The target is human serine/threonine/tyrosine-interacting protein.

Target sequence: MEDVKLEFPSLPQCKEDAEEWTYPMRREMQEILPGLFLGPYSSAMKSKLPVLQKHGITHIICIRQNIEANFIKPNFQQLFRYLVLDIADNPVENIIRFFPMTKEFIDGSLQMGGKVLVHGNAGISRSAAFVIAYIMETFGMKYRDAFAYVQERRFCINPNAGFVHQLQEYEAIYLAKLTIQMMSPLQIERSLSVHSGTTGSLKRTHEEEDDFGTMQVATAQNG

Starting minibinder sequence: MSEEEREEEAARDKAFERLLNMLDNPAEVSNDEVDALLADIKKMSPEIQEQIRFVFMDLLYKEAAMNPTRSLIRLVRRFAAAFAQ

The predicted pose of the binder on its target:
Amino acid sequence: MEDVKLEFPSLPQCKEDAEEWTYPMRREMQEILPGLFLGPYSSAMKSKLPVLQKHGITHIICIRQNIEANFIKPNFQQLFRYLVLDIADNPVENIIRFFPMTKEFIDGSLQMGGKVLVHGNAGISRSAAFVIAYIMETFGMKYRDAFAYVQERRFCINPNAGFVHQLQEYEAIYLAKLTIQMMSPLQIERSLSVHSGTTGSLKRTHEEEDDFGTMQVATAQNG
Amino acid sequence: MSEEEREEEAARDKAFERLLNMLDNPAEVSNDEVDALLADIKKMSPEIQEQIRFVFMDLLYKEAAMNPTRSLIRLVRRFAAAFAQ
Repeated sequence: MEDVKLEFPSLPQCKEDAEEWTYPMRREMQEILPGLFLGPYSSAMKSKLPVLQKHGITHIICIRQNIEANFIKPNFQQLFRYLVLDIADNPVENIIRFFPMTKEFIDGSLQMGGKVLVHGNAGISRSAAFVIAYIMETFGMKYRDAFAYVQERRFCINPNAGFVHQLQEYEAIYLAKLTIQMMSPLQIERSLSVHSGTTGSLKRTHEEEDDFGTMQVATAQNG
Repeated sequence: MSEEEREEEAARDKAFERLLNMLDNPAEVSNDEVDALLADIKKMSPEIQEQIRFVFMDLLYKEAAMNPTRSLIRLVRRFAAAFAQ
């Protein structure tokens, strides 16, 4: 049986520069990756249209639960494409089930040259969890590393403990998904007939891609 | 959307912006400013008041956890007490 090896794109390097975090910055959105922004609802209110347009936002993921819905609203449905998610900031809320949808939405926007804002209410827990998940799957990162990368740009992030647990579980989930996507139909058939568990492991190549602009599933590599 | 719905939406947005301003400078917030905001909230429908209570307290608690100054904790307690009535 040939080994399946996943390859992930390199993280974009932070421009030196990173502005020192200040408390007022919590009110604003920050660019976490080229074209991907994380912020609070206050950055997506009607009064902020000029700011959103200045940064070139084209897509917004709006995360709120039903009791918030008349308050936290998709204000610009005529101008931007929205993905509205009904998710409580509650440790028992299942967020993993939404990650494929948000991954596809963000990838689709970035591939067409768009830019995405992900927001909840405070920009601390729900929206942070989804940006972290995106970075984990896209770059093959574990939770702790993805959290640190996001925190460097939006220091106030603090997903609730249940979300943290789910993000830590998500690593195995996206690795299994990507491994299956890289396998030939015959390899998949043999894997299912021999054992029920995945034994795939993540292995990075020593050569990283310098270009972040593509979001590709890592190719299989025979060792 | 009806004109009444647009006016209610604008009032909700304005109330939220007033809260954000208080959170940006909590030491400068007077009791009269808080009372005025609470009075304006009381004019809204009971359903909207419930939603405001939820959204505002979520933000207030998270802000106080991030930066627990005396003035911000006082503001959180003031709103919590008002919304408990």

All structures and binding outcomes here are computational predictions, and none has been measured.

In the first round, F16L leaves predicted binding about the same. In the binder's first helix, Phe16 rests against target Tyr41, Met45 and Phe71. Leucine keeps these contacts and also reaches target Ser42, suggesting that this largely hydrophobic patch does not require an aromatic partner. The starting design remains the template.

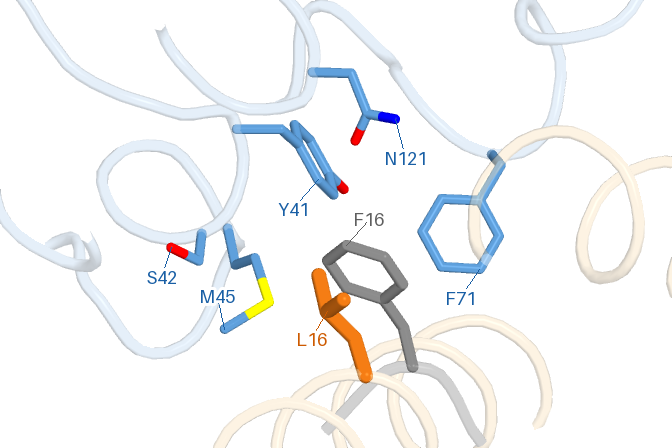
F16L beside target Tyr41, Ser42, Met45 and Phe71, with the old side chain gray, the new one orange and target residues blue. Dashes in these pictures mark polar contacts in a single prediction; some don't hold up in repeat predictions, and the text doesn't count them.

V55Y, in the binder's third helix, makes a far poorer predicted binder and is dropped. Val55 sits against target Glu68 and Phe71, and its backbone hydrogen-bonds to Asn121. The tyrosine variant cannot be placed reliably, so crowding by the larger ring is only a plausible explanation.

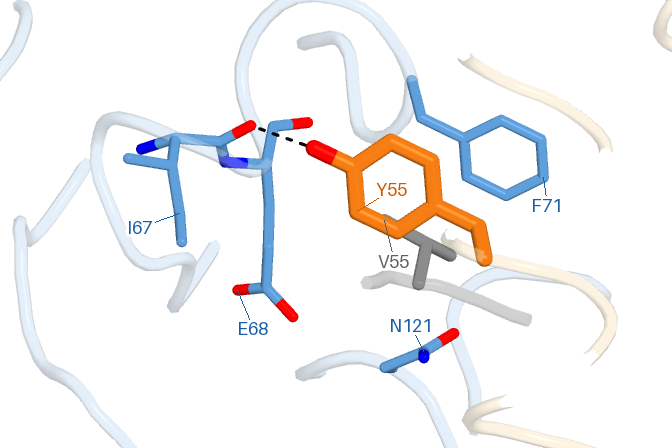
V55Y with target Ile67, Glu68, Phe71 and Asn121.

With F16V, the modelled interaction is essentially unchanged in strength. Valine still touches target Met45 and Phe71 but no longer reaches Tyr41. A new salt bridge from binder Asp13 to target Lys46 may help offset that loss. The template keeps Phe16.

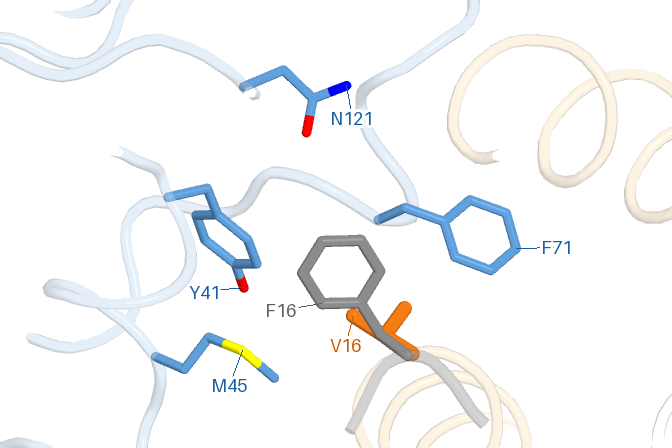
F16V with target Tyr41, Met45 and Phe71.

F56L performs on a par with the template in silico and is not adopted. Both side chains lie against target Phe71 from the third helix, so an aliphatic group appears to cover that ring adequately.

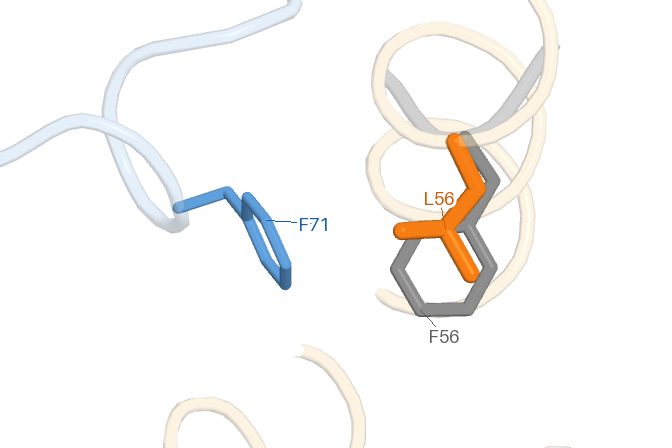
F56L beside target Phe71.

At the same position, F56R is predicted to impair binding severely and is rejected. Arginine finds no lasting partner in place of target Phe71, and binder Arg12 also loses its contact with that ring. Given that leucine is tolerated, the likely problem is a charged group where nonpolar surface is needed.

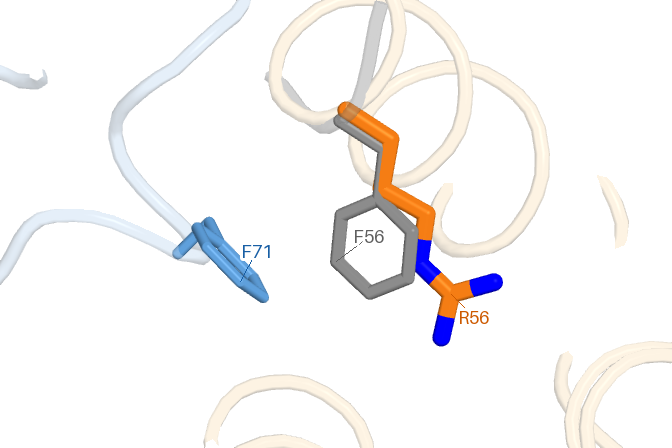
F56R beside target Phe71.

F54V is expected to enhance affinity and enters the template. In the third helix, Phe54 touches target Gln65, Ile67 and Glu68, and valine gives up Gln65. Nearby, binder Asp58 gains a salt bridge to target Arg126, although binder Glu17 loses its hydrogen bond to target Ser47. The smaller side chain may let the helix settle in a way that favors the new charge pair.

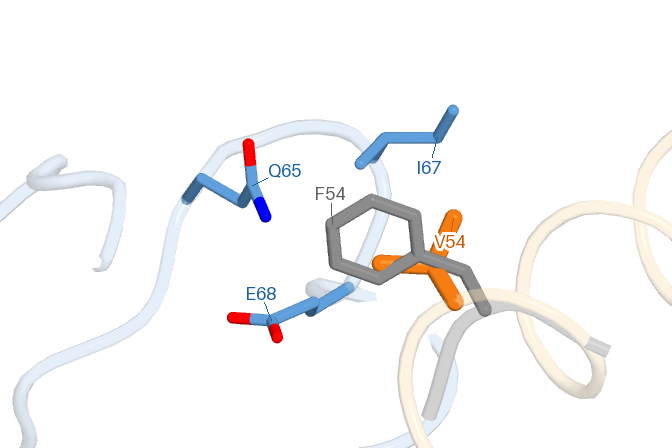
F54V with target Gln65, Ile67 and Glu68.

The next round introduces E17Y, and the modelled interaction gets slightly stronger. Like glutamate, tyrosine contacts target Met45 from the first helix, but it also restores the hydrogen bond to Ser47. A ring tipped with a hydroxyl plausibly suits these adjacent nonpolar and polar partners. Tyr17 is carried forward with Val54.

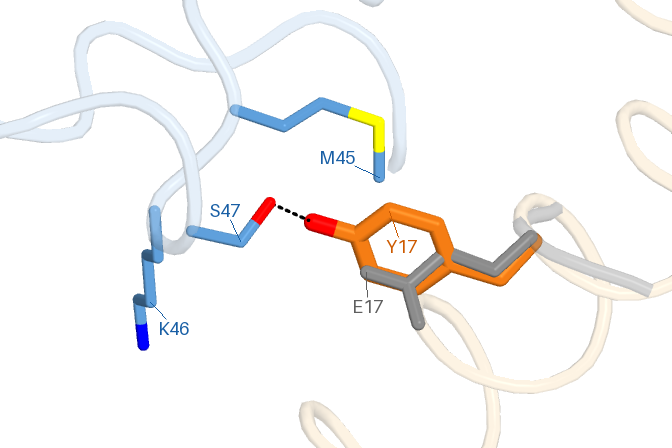
E17Y with target Met45, Lys46 and Ser47.

I48V has little effect on predicted binding. Ile48, in the binder's third helix, touches target Asn70, whereas the shorter valine has no persistent contact. Binder Gln51 also stops packing against Asn70, suggesting that this packing contributes little. Ile48 stays.

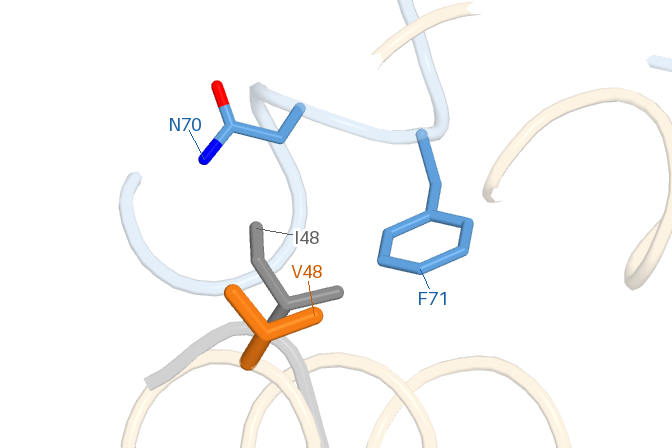
I48V with target Asn70 and Phe71.

E63D leaves expected affinity about level and is not kept. Despite its shorter reach from the third helix, aspartate preserves the hydrogen bond to target Tyr23 and the salt bridges to Arg26 and Arg27. Either acid seems to suit this basic patch. The bridge from binder Asp58 to target Arg126 disappears without evident cost, which cautions against crediting it alone for the effect of F54V.

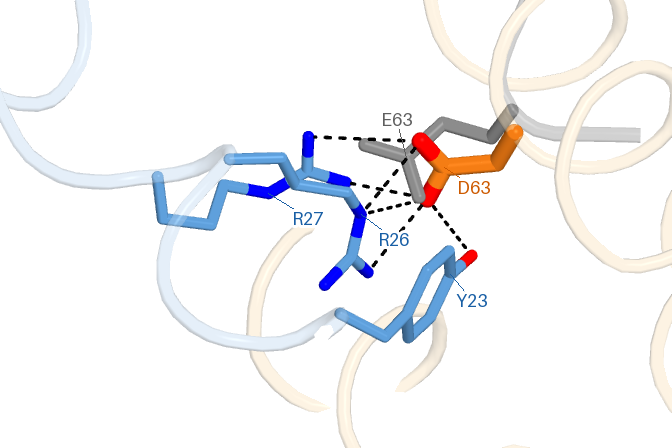
E63D with target Tyr23, Arg26 and Arg27.

N67K yields a comparable predicted binder. In the loop after the third helix, lysine leans on target Tyr23 as asparagine does, and its charge finds no salt-bridge partner. Binder Arg12 loses its contacts with target Asn70, apparently with little consequence. The template is unchanged.

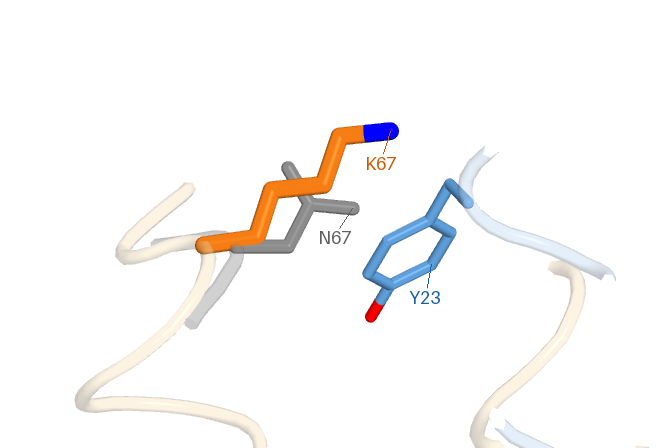
N67K beside target Tyr23.

The combination D13W/F16M/L20Y/I48Y underperforms in silico and is discarded. Binder Trp13 only grazes target Met45 and gives up the aspartate's salt bridge to Lys73, while binder Met16 keeps target Tyr41 but loses Met45. The new tyrosines extend their reach, position 20 to target Ser42 and Met45 and position 48 to target Phe71. However, target Lys73 also loses its bridge to binder Glu9 and now lies near the positive charge of binder Arg12. Poorer charge pairing may explain the decline, though no single mutation can be blamed.

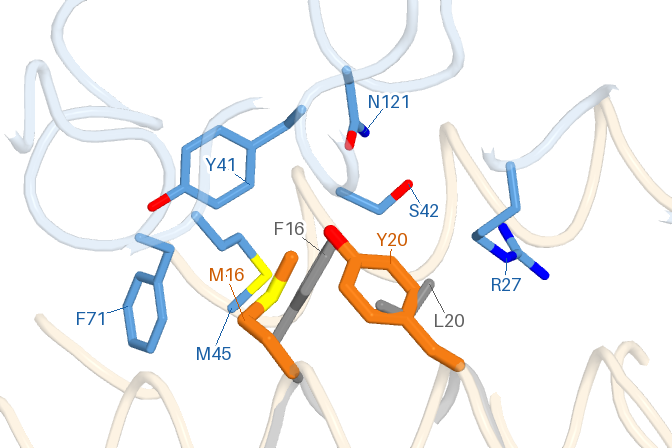
F16M and L20Y with target Arg27, Tyr41, Ser42 and Met45.

E8L/F16Y/I52A/N67K is predicted to improve binding, and the whole set joins the template. Binder Tyr16 retains the packing against target Tyr41 and Met45 and adds a hydrogen bond to Asn121. Binder Ala52 still touches target Phe71, binder Lys67 still touches target Tyr23, and position 8 has no stable target contact before or after. Binder Gln51 and Leu59 gain contacts with target Glu68 and Asn121, respectively. The added hydroxyl and a closer fit around the small alanine are both plausible contributors, but neither is tested alone.

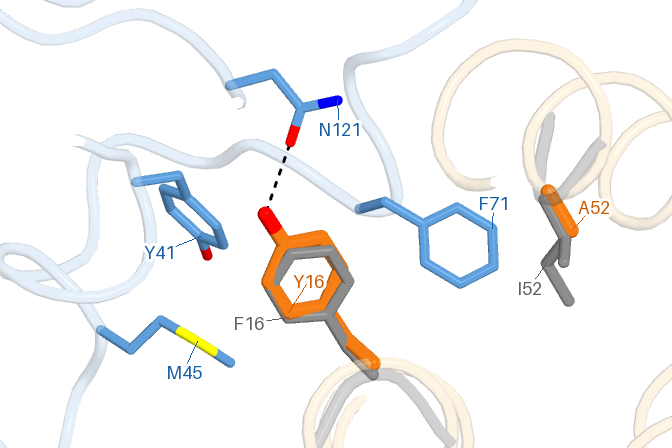
F16Y and I52A with target Tyr41, Met45, Phe71 and Asn121.

On this template, I48V again makes no appreciable difference to predicted affinity. Binder Ile48 now touches both target Asn70 and Phe71, and valine retains only Phe71. The Asn70 contact once more looks dispensable, and the mutation is not retained.

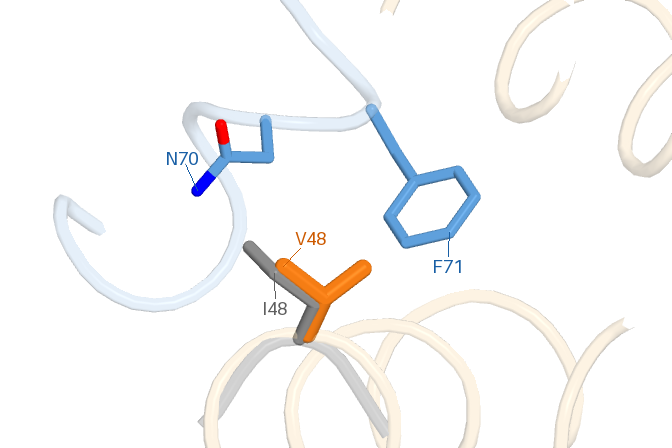
I48V beside target Asn70 and Phe71.

I48Y roughly matches the template in silico and is also set aside. Tyrosine keeps target Asn70 and loses Phe71, which binder Met44 now contacts, perhaps in compensation. Position 48 thus appears tolerant of both smaller and larger side chains.

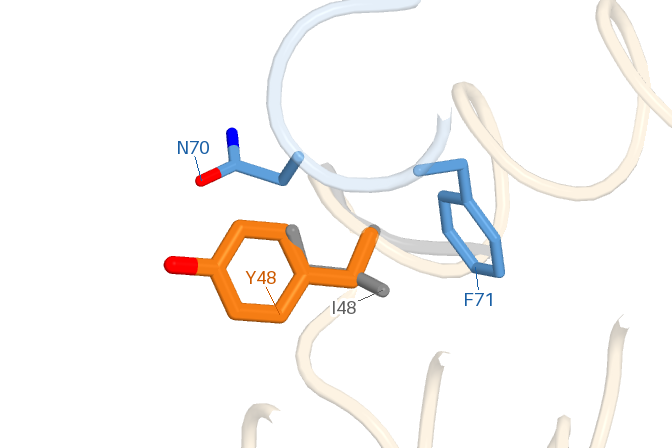
I48Y beside target Asn70 and Phe71.

With I48T/Q51L/F56W/E63Y, the modelled interaction gets much weaker, and the template stands. Binder Thr48 and Trp56 both still touch target Phe71. Binder Leu51 preserves the glutamine's packing but cannot make its hydrogen bonds to the side chain and backbone of target Asn70. Binder Tyr63 reaches target Ala122 and Ile124 but forfeits the salt bridges to Arg26 and Arg27, and binder Asp13 loses its bridge to target Lys73. These polar losses probably outweigh the added packing, although the mutations' effects cannot be separated.

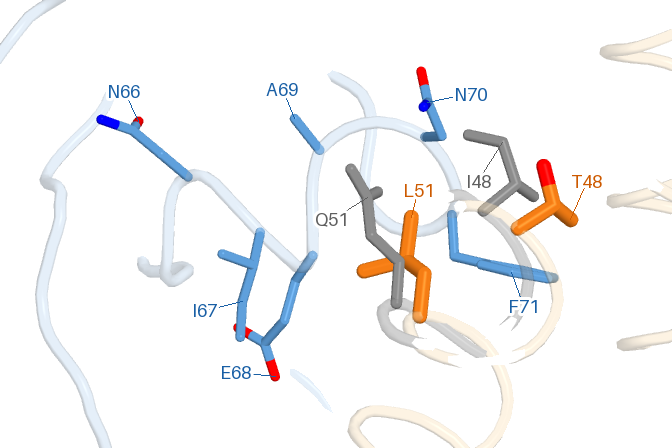
Q51L and I48T with target Ile67, Glu68, Asn70 and Phe71.

The best design overall carries E8L/F16Y/E17Y/I52A/F54V/N67K. It is a far better predicted binder than the starting design, and its interface is modelled with confidence.

Final sequence: MSEEERELEAARDKAYYRLLNMLDNPAEVSNDEVDALLADIKKMSPEIQEQARVVFMDLLYKEAAMKPTRSLIRLVRRFAAAFAQ

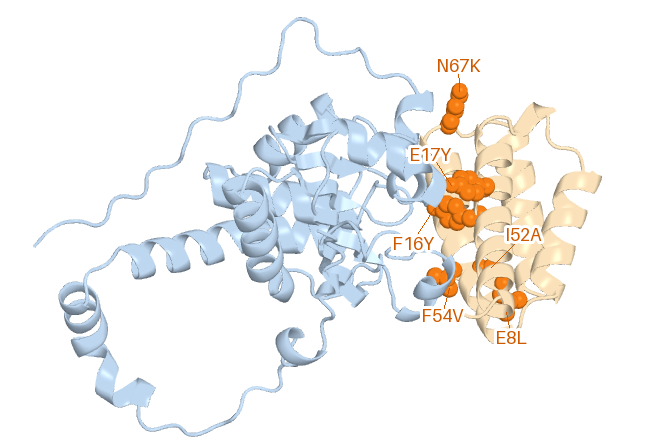
The final complex, with the target pale blue, the binder pale orange and side chains that differ from the start as orange spheres.

For this target, the predictions favor a binder whose first and third helices cover a hydrophobic patch and pair with the polar groups around it. Tyrosines at binder positions 16 and 17 combine packing on target Met45 with hydrogen bonds to Asn121 and Ser47, respectively. Around target Glu68 and Phe71, the favored binder has compact side chains at 52, 54 and 55 and phenylalanine or leucine at 56. Positions 48 and 67 are more permissive.

The predictions also favor keeping binder acids at 9 and 13 for target Lys73 and at 24 and 63 for target Arg26 and Arg27, along with glutamine at 51 for target Asn70, though this rests mainly on modelled contacts and combined mutations. They disfavor a bulky ring at 55, a positive charge at 56, and sets of mutations that trade salt bridges and hydrogen bonds for extra packing.